Side-chain swaps in a minibinder against a YCII-related domain-containing protein

The surface that the binder covered on its target, a YCII-related domain-containing protein, was a largely hydrophobic stretch of β-sheet, bordered by a helix bearing acidic side chains and by proline-containing loops. All structures and outcomes here are computed predictions, untested by experiment.

Target sequence: MRVMVFVKATGESEKGTLPSAELLEAMGKFNEELVQAGILRDAAGLKPTSQGKRIAFDGTGRTVIDGPFVATSELVAGFWIWEVKNMDEAVAWVKRCPNPMPGPSEIEIRPFYEMSDFQ

Starting binder, 90 residues: SKLLSDEELSKFLDKIVDKMSDEEFEEVFEQMKEYGLDIDEYLKGLYKEPAFGKYFAKEFFKLLVSEDPEQYRRFLQLDFKFLMGLYYNN

In silico complex, binder last:
């Protein structure tokens, strides 16, 4: 199964707080382990929401809303896409991940729809 | 087979990158582009942030000694996209 794995934003990531050399190396090693296990399909980080836009849809209306956005823990700082056997495997891998932020943070796992879901 | 463990190689490469001049980093980053690593937008940040410059140079040296350089290059493309995007602010 494929999963989207969100690194959730924090106040520090929205401000661009830099990692220590040790955190940078630990995160790189974790990514290498994902590749060696054959589960890493894609990955990227995202710019802060101050550089983002939303488009609000209401009937025929299309309103552009400039960032930054609020509710920081609901925002995304980065992501991976993994191919795993099941959700339990994905959870086990995330538990091995170093904390990607200098303080408390969350990583969210969400399965993709697959064609087999529509049989 | 490897002559050094992963930890021994890492410590050896740390010594190399810690002694590199800014000019030597520039040469390494140009070589990374020649190897097909898409880092042009990141180069400006790498000189401002020594930890990133040292990490990426070290990982590039690991690519050069890798038993499967093409696979390691593909890994580094994803790794750099993730780390630079997650932590780079300018």
């Amino acid at each position: 199964m494929r999963v989207m794995v969100f690194v959730k934003a924090t106040g520090e990531s929205e401000k661009g707080t830099l990692p220590s050399a040790e955190l940078l190396e630990a995160m790189g090693k974790f990514n290498e382990e994902l590749v060696q296990a054959g589960i890493l399909r894609d990955a990227a980080g995202l710019k802060p929401t101050s550089q983002g836009k939303r488009i609000a849809f209401d009937g025929t209306g299309r309103t552009v809303i400039d960032g930054p956005f609020v509710a920081t823990s609901e925002l995304v700082a980065g992501f991976w896409i993994w191919e795993v056997k099941n959700m339990d495997e994905a959870v086990a891998w995330v538990k091995r991940c170093p904390n990607p932020m200098p303080g408390p943070s969350e990583i969210e796992i969400r399965p993709f729809y697959e064609m087999s879901d529509f049989q | 087979s490897k002559l050094l463990s992963d930890e021994e190689l890492s410590k050896f490469l740390d010594k190399i990158v810690d002694k590199m001049s800014d000019e030597e980093f520039e040469e390494v980053f140009e070589q990374m582009k020649e190897y097909g690593l898409d880092i042009d937008e990141y180069l400006k940040g790498l000189y401002k942030e020594p930890a990133f410059g040292k990490y990426f140079a070290k990982e590039f040296f690991k690519l050069l000694v890798s038993e499967d350089p093409e696979q390691y290059r593909r890994f580094l493309q994803l790794d750099f996209k993730f780390l630079m995007g997650l932590y780079y602010n300018n």

Binder helix 5 supplied most of the interface, with Phe82 on the sheet, Phe75 and Asp79 against the target helix, and Tyr87 by the loops. Binder helix 4 lay across target Leu18 to Glu25. Each trial made swaps in the reference, meaning the best binder so far, and was compared with it.

1. Model output for Phe75Ala + Tyr87Ala showed greatly impaired binding. Ala75 kept target Val35 but lost Asn31 and Glu32, while Ala87 gave up the tyrosine's packing on target Pro19, Leu23 and Pro100 and its hydrogen bond to the Pro100 backbone. Methyl groups probably could not fill the space left by the rings, though the cost could not be divided between them.

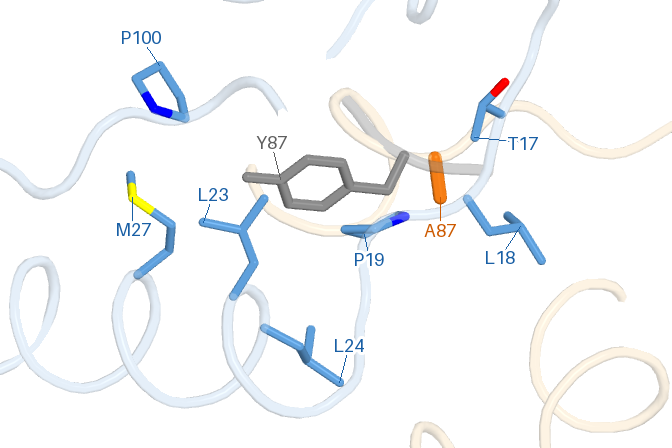
Tyr87Ala, with the old side chain gray, the new one orange, and target residues including Pro19, Leu23 and Pro100 blue. Here and below, any dashes link polar atoms that lie close in one sampled model; the text follows the consensus of the predictions, so the two can differ.

2. In the presence of Phe52Tyr + Lys81Ile, predicted binding appeared diminished. Tyr52, on helix 4, covered target Leu18, Pro19 and Leu24 just as phenylalanine had. Ile81, on helix 5, kept the main-chain hydrogen bond with target Gly45 but lost the salt bridge to Asp42 and the bond to the Ala43 backbone, making it the likelier cause.

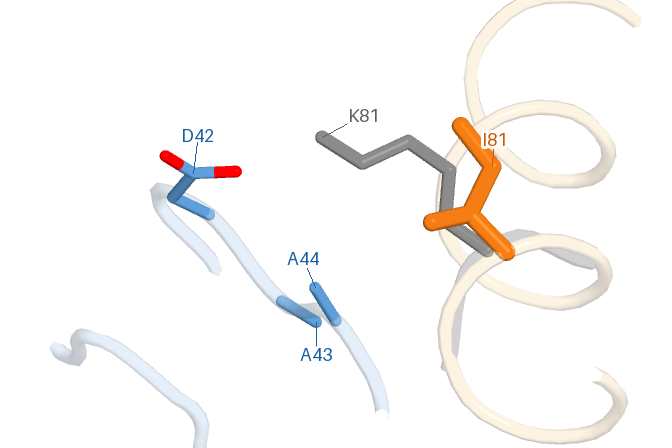
Lys81Ile beside target Asp42, Ala43 and Ala44.

3. Checked in silico, Phe75Tyr looked like a wash. The ring still rested on target Asn31, Glu32 and Val35, and the hydroxyl added a hydrogen bond to the Gly28 backbone. That bond may only have repaid the cost of taking the hydroxyl out of water. The starting design remained the reference.

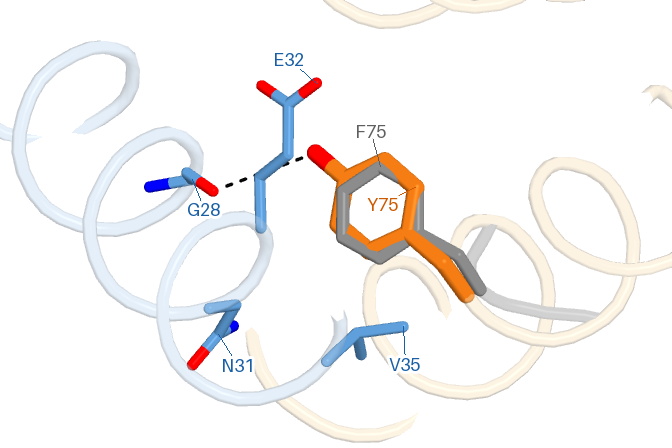
Phe75Tyr with target Gly28, Asn31, Glu32 and Val35.

4. For Phe75Leu + Phe82Val, the model returned severely impaired binding. Phe82 had nestled among target Val7, Met27, Ala43, Ala44, Phe79 and Trp80, of which valine reached only Ala43. Emptying that hydrophobic pocket was probably the larger cost, although Leu75 also lost target Asn31.

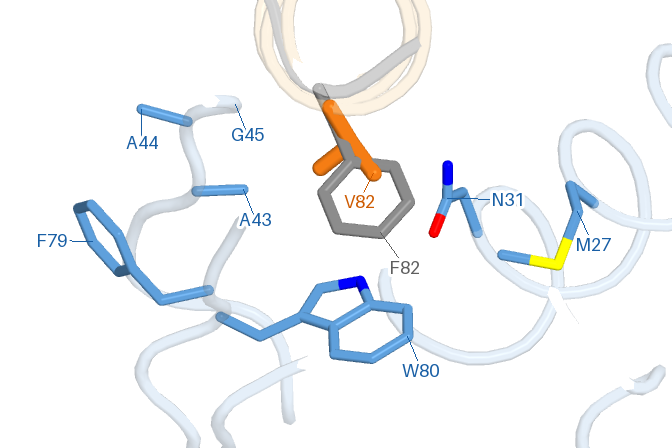
Phe82Val among target residues including Met27, Ala43, Phe79 and Trp80.

5. With Phe52Leu + Lys58Arg present, modelled binding appeared weaker. Arg58 preserved the salt bridge from helix 4 to target Glu25, whereas Leu52 held target Leu24 but let go of Leu18 and Pro19. This suggested that spanning the loop and the helix took the breadth of a ring.

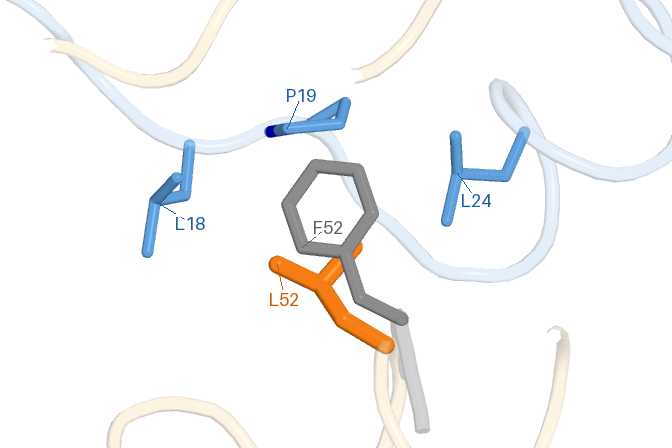
Phe52Leu against target Leu18, Pro19 and Leu24.

6. Checked in silico, Ala51Val + Glu59Asn looked like an upgrade, and this helix 4 pair entered the reference. Val51 met target Ala21 as alanine had, and residue 59 made no lasting contact in either form, so the contacts did not explain the gain. Valine may have buried more surface, or removing a carboxylate may have eased repulsion from the acidic target helix.

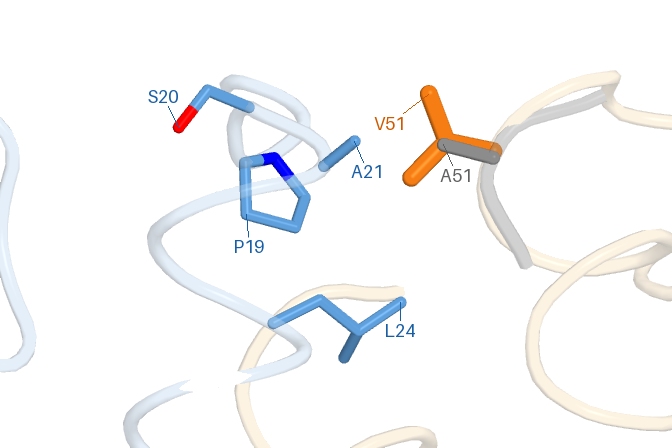
Ala51Val near target Pro19, Ser20, Ala21 and Leu24.

7. Model output for Leu86Ile + Tyr87Val indicated impaired binding. At the end of helix 5, residue 86 shifted from target Val7 and Ala77 to Pro100. Val87 merely grazed target Leu18 and Pro19, without the tyrosine's broad packing or hydrogen bond. New contacts from binder Arg74, Tyr88 and Asn89 evidently did not compensate, and both β-branched residues may also have suited the helix poorly.

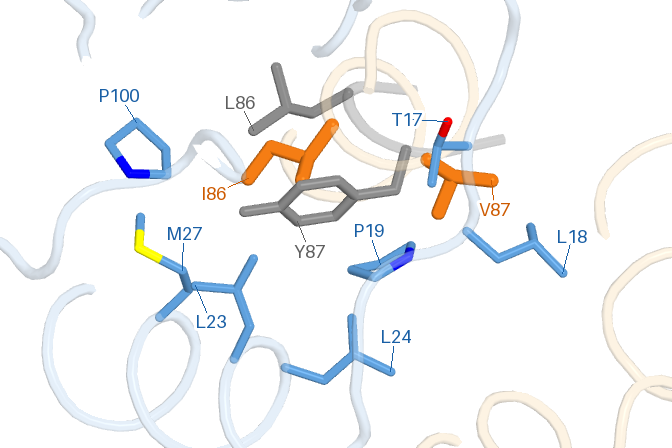
Leu86Ile + Tyr87Val with target residues including Pro19, Leu23, Leu24 and Pro100.

8. In the presence of Asp79His + Gly85Leu, predicted binding fell sharply. Asp79 had hydrogen-bonded to target Asn31, and Gly85, further along helix 5, had skimmed target Gly45, Leu46 and Ala77. The variant could not be placed reliably on the target, so crowding by either larger side chain was only a conjecture.

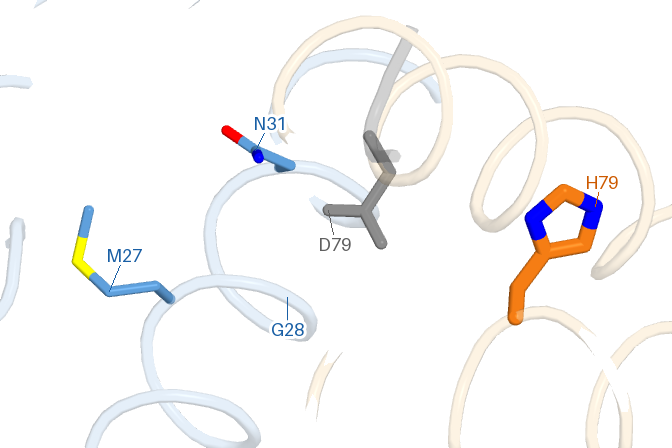
Asp79His, laid onto the reference pose, beside target Met27, Gly28 and Asn31.

9. Tested alone in silico, Asp79Ala looked like a major downgrade. Again no dependable binding mode emerged. Alanine could not supply the hydrogen bond to target Asn31, which suggested that this polar link helped set the position of helix 5, and that its loss might have sufficed in the previous trial too.

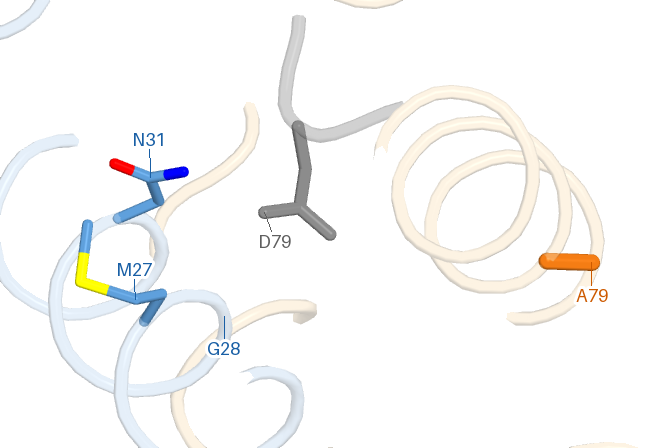
Asp79Ala, laid onto the reference pose, with target Met27, Gly28 and Asn31.

10. Model output for Phe80Met showed improved binding, and the swap was carried forward. Neither side chain at this helix 5 position engaged the target steadily. Elsewhere, binder Gln71 gained packing on target Val35 and binder Arg74 bonded to the backbone of target Leu40 and Arg41, while binder Phe82 lost target Ala44. The flexible methionine perhaps acted indirectly, letting the helix settle differently.

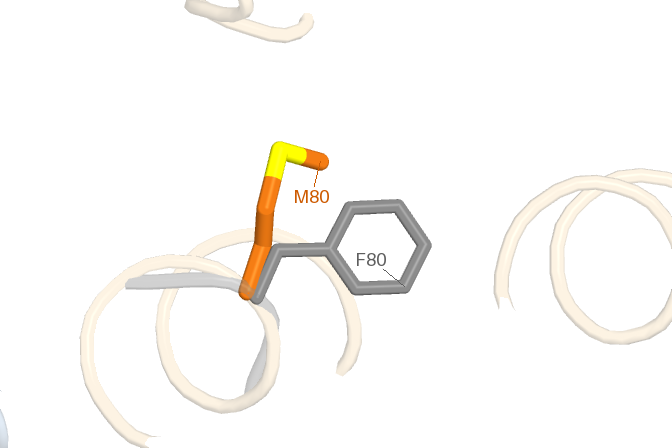
Phe80Met, with no target residue close enough to be drawn.

11. With Leu83Gly + Tyr87Phe present, computed binding appeared greatly diminished. The model found no trustworthy placement for the complex. Glycine removed the side chain that had leaned on target Leu24 and may have loosened helix 5, while phenylalanine lacked the hydroxyl for the target Pro100 backbone. Either could have been responsible.

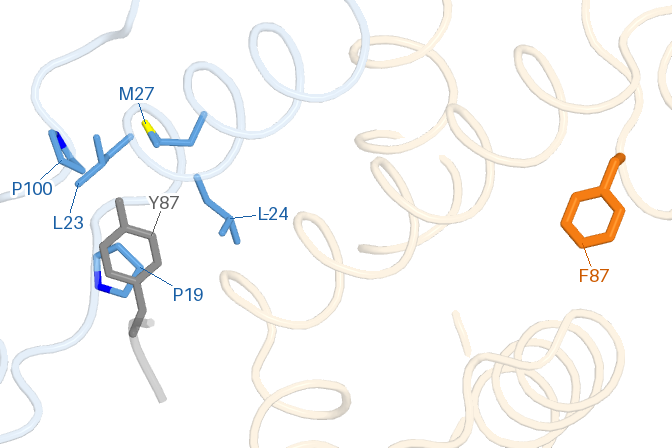
Tyr87Phe, laid onto the reference pose, near target Pro19, Leu23, Leu24 and Pro100.

12. Checked in silico, Tyr47Arg + Asp79Asn came out as an upgrade and became the reference. Residue 47, on helix 3, had no steady target partner before or after, and Asn79 kept the hydrogen bond to target Asn31. The contacts thus offered no explanation, but both swaps made the binder less negative, which plausibly suited a site carrying several carboxylates.

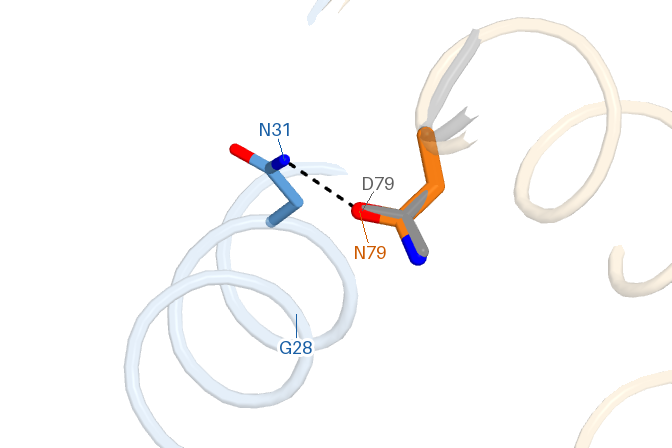
Asp79Asn beside target Gly28 and Asn31.

13. For Leu78Ser + Leu86Val, the model reported impaired binding. On helix 5, Leu78 had rested on target Leu40 and Asp42, and Leu86 on target Ala77, whereas their replacements only brushed the surface. The contacts of binder Gln71 and Arg74 disappeared too. Both new side chains seemed too short to pack well.

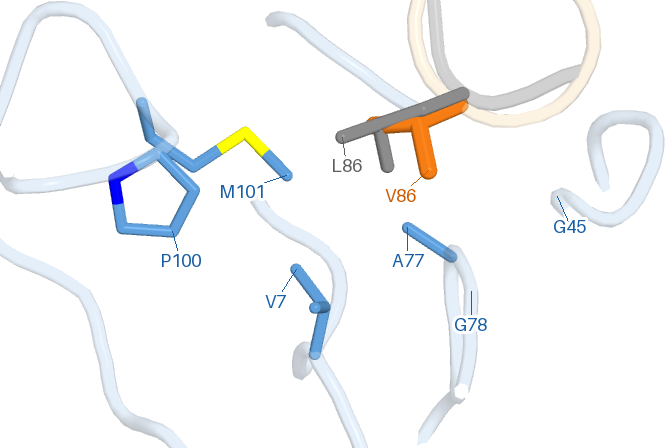
Leu86Val with target residues including Val7, Gly45, Ala77 and Met101.

14. In the presence of Lys58Gln + Leu78Lys, predicted binding appeared reduced. Gln58 gave up the salt bridge to target Glu25. Lys78 stayed against target Leu40 but lost Asp42, forming no salt bridge despite the opposite charges, and binder Arg74 lost its backbone bonds. A positive charge apparently needed the right geometry to pair with a nearby acid.

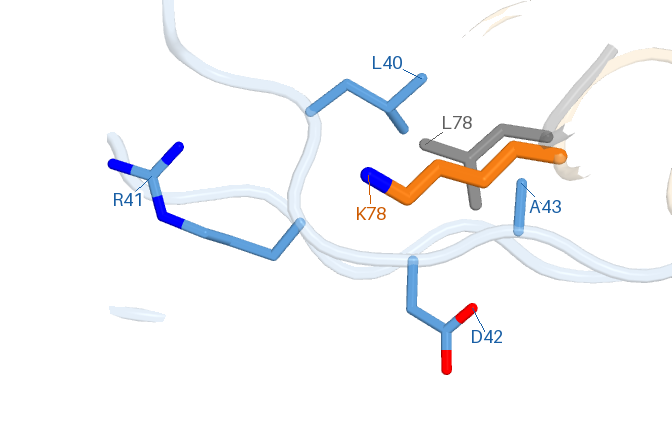
Leu78Lys alongside target Leu40, Arg41, Asp42 and Ala43.

15. Run in silico, Phe75Lys looked like a downgrade. Lysine retained only target Val35, losing Asn31 and Glu32, and the contacts of binder Gln71 and Arg74 again fell away. This single swap argued that a flat ring on the target helix was worth more here than a complementary charge.

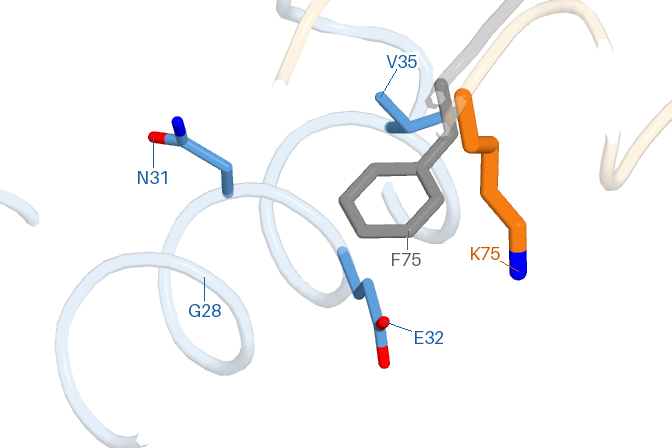
Phe75Lys facing target Gly28, Asn31, Glu32 and Val35.

16. Model output for Tyr72Lys + Phe75Tyr showed impaired binding. The new contacts did not account for this: Lys72, on helix 5, turned a glancing contact with target Glu32 into a salt bridge, and Tyr75 again bonded to the target Gly28 backbone. Binder Arg74 did lose its bond to target Leu40. Since Phe75Tyr had been neutral in the starting design, suspicion fell on Lys72.

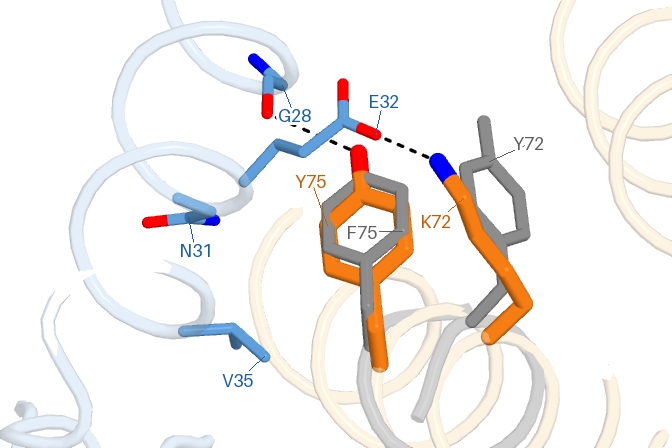
Tyr72Lys + Phe75Tyr with target Gly28, Asn31, Glu32 and Val35.

17. With Phe75Trp + Leu78Arg present, modelled binding appeared much weaker. Trp75 traded target Asn31 for Gly28, and Arg78 made only slight contact with target Leu40, Arg41 and Ala43 in place of leucine's packing. Binder Gln71 and Arg74 disengaged, so the added bulk may have unseated this part of helix 5.

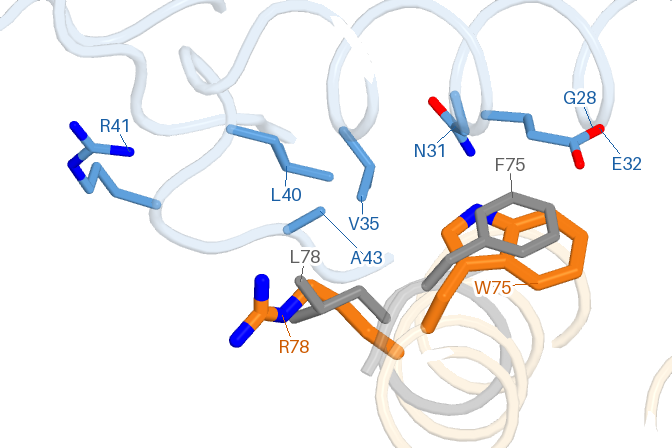
Phe75Trp + Leu78Arg near target residues including Gly28, Glu32, Val35 and Leu40.

18. Checked in silico, Leu83Ile + Asn90His looked like a wash and was not kept. Ile83 sat on target Leu24 as leucine had, the terminal His90 newly reached target Lys47, and binder Tyr55 gained a bond to the target Leu24 backbone. A conservative swap and extra contacts at the rim presumably mattered little.

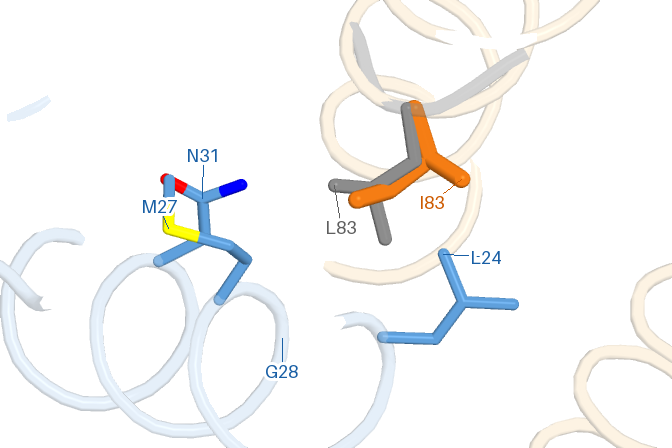
Leu83Ile beside target Leu24, Met27, Gly28 and Asn31.

19. Model output for Phe75Gly + Tyr87Ile indicated greatly impaired binding. Gly75 scarcely reached target Val35, and Ile87 kept only target Pro19, losing Leu23, Leu24 and Pro100 along with the hydrogen bond. As in the first trial, removing both rings probably left helix 5 poorly anchored on either side of Phe82.

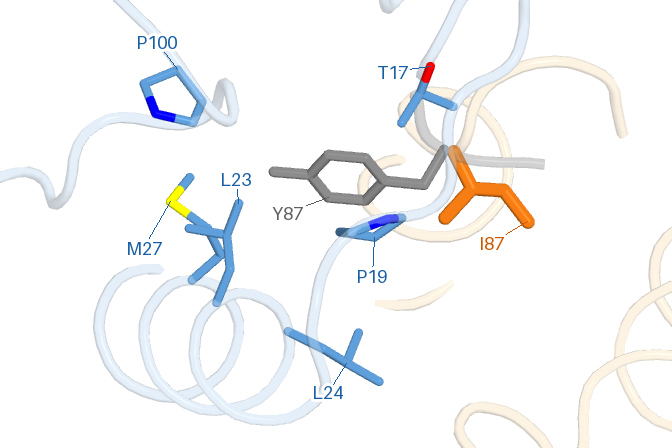
Tyr87Ile among target residues including Pro19, Leu23, Leu24 and Pro100.

The best design was that of trial 12, carrying Tyr47Arg + Ala51Val + Glu59Asn + Asp79Asn + Phe80Met. Its predicted binding was far better than that of the start, and its interface was modelled with confidence.

Final binder: SKLLSDEELSKFLDKIVDKMSDEEFEEVFEQMKEYGLDIDEYLKGLRKEPVFGKYFAKNFFKLLVSEDPEQYRRFLQLNMKFLMGLYYNN

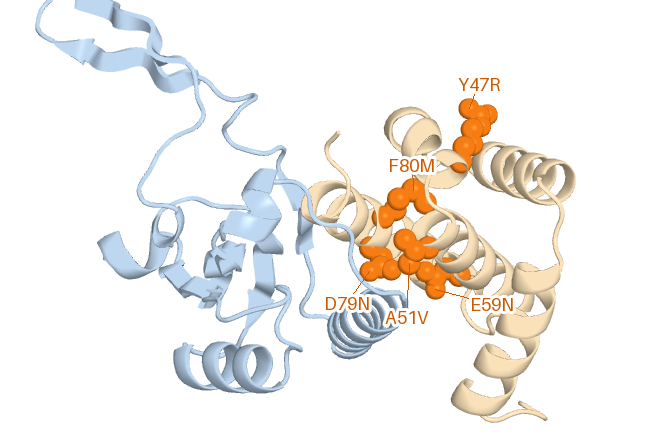
The whole final complex, with the target pale blue, the binder pale orange and the side chains that differ from the start as orange spheres.

The predictions favored a binder helix presenting three aromatic side chains: Phe82 in the pocket by target Met27, Phe79 and Trp80; phenylalanine or tyrosine at 75 on the target helix; and Tyr87 between target Pro19 and Pro100. Position 79 called for a compact hydrogen-bonding partner for target Asn31, with aspartate serving and asparagine present in the best design.

Around that core, they favored leucines at binder positions 78 and 86, leucine or isoleucine at 83, a ring at 52, and positive side chains at 58 and 81 paired with target Glu25 and Asp42. Away from the contact surface, methionine at 80 helped, and lower negative charge may have too. They disfavored shrinking the hydrophobic anchors, removing the polar group at 79, and putting charges at 75 or 78, though much of that evidence came from paired swaps.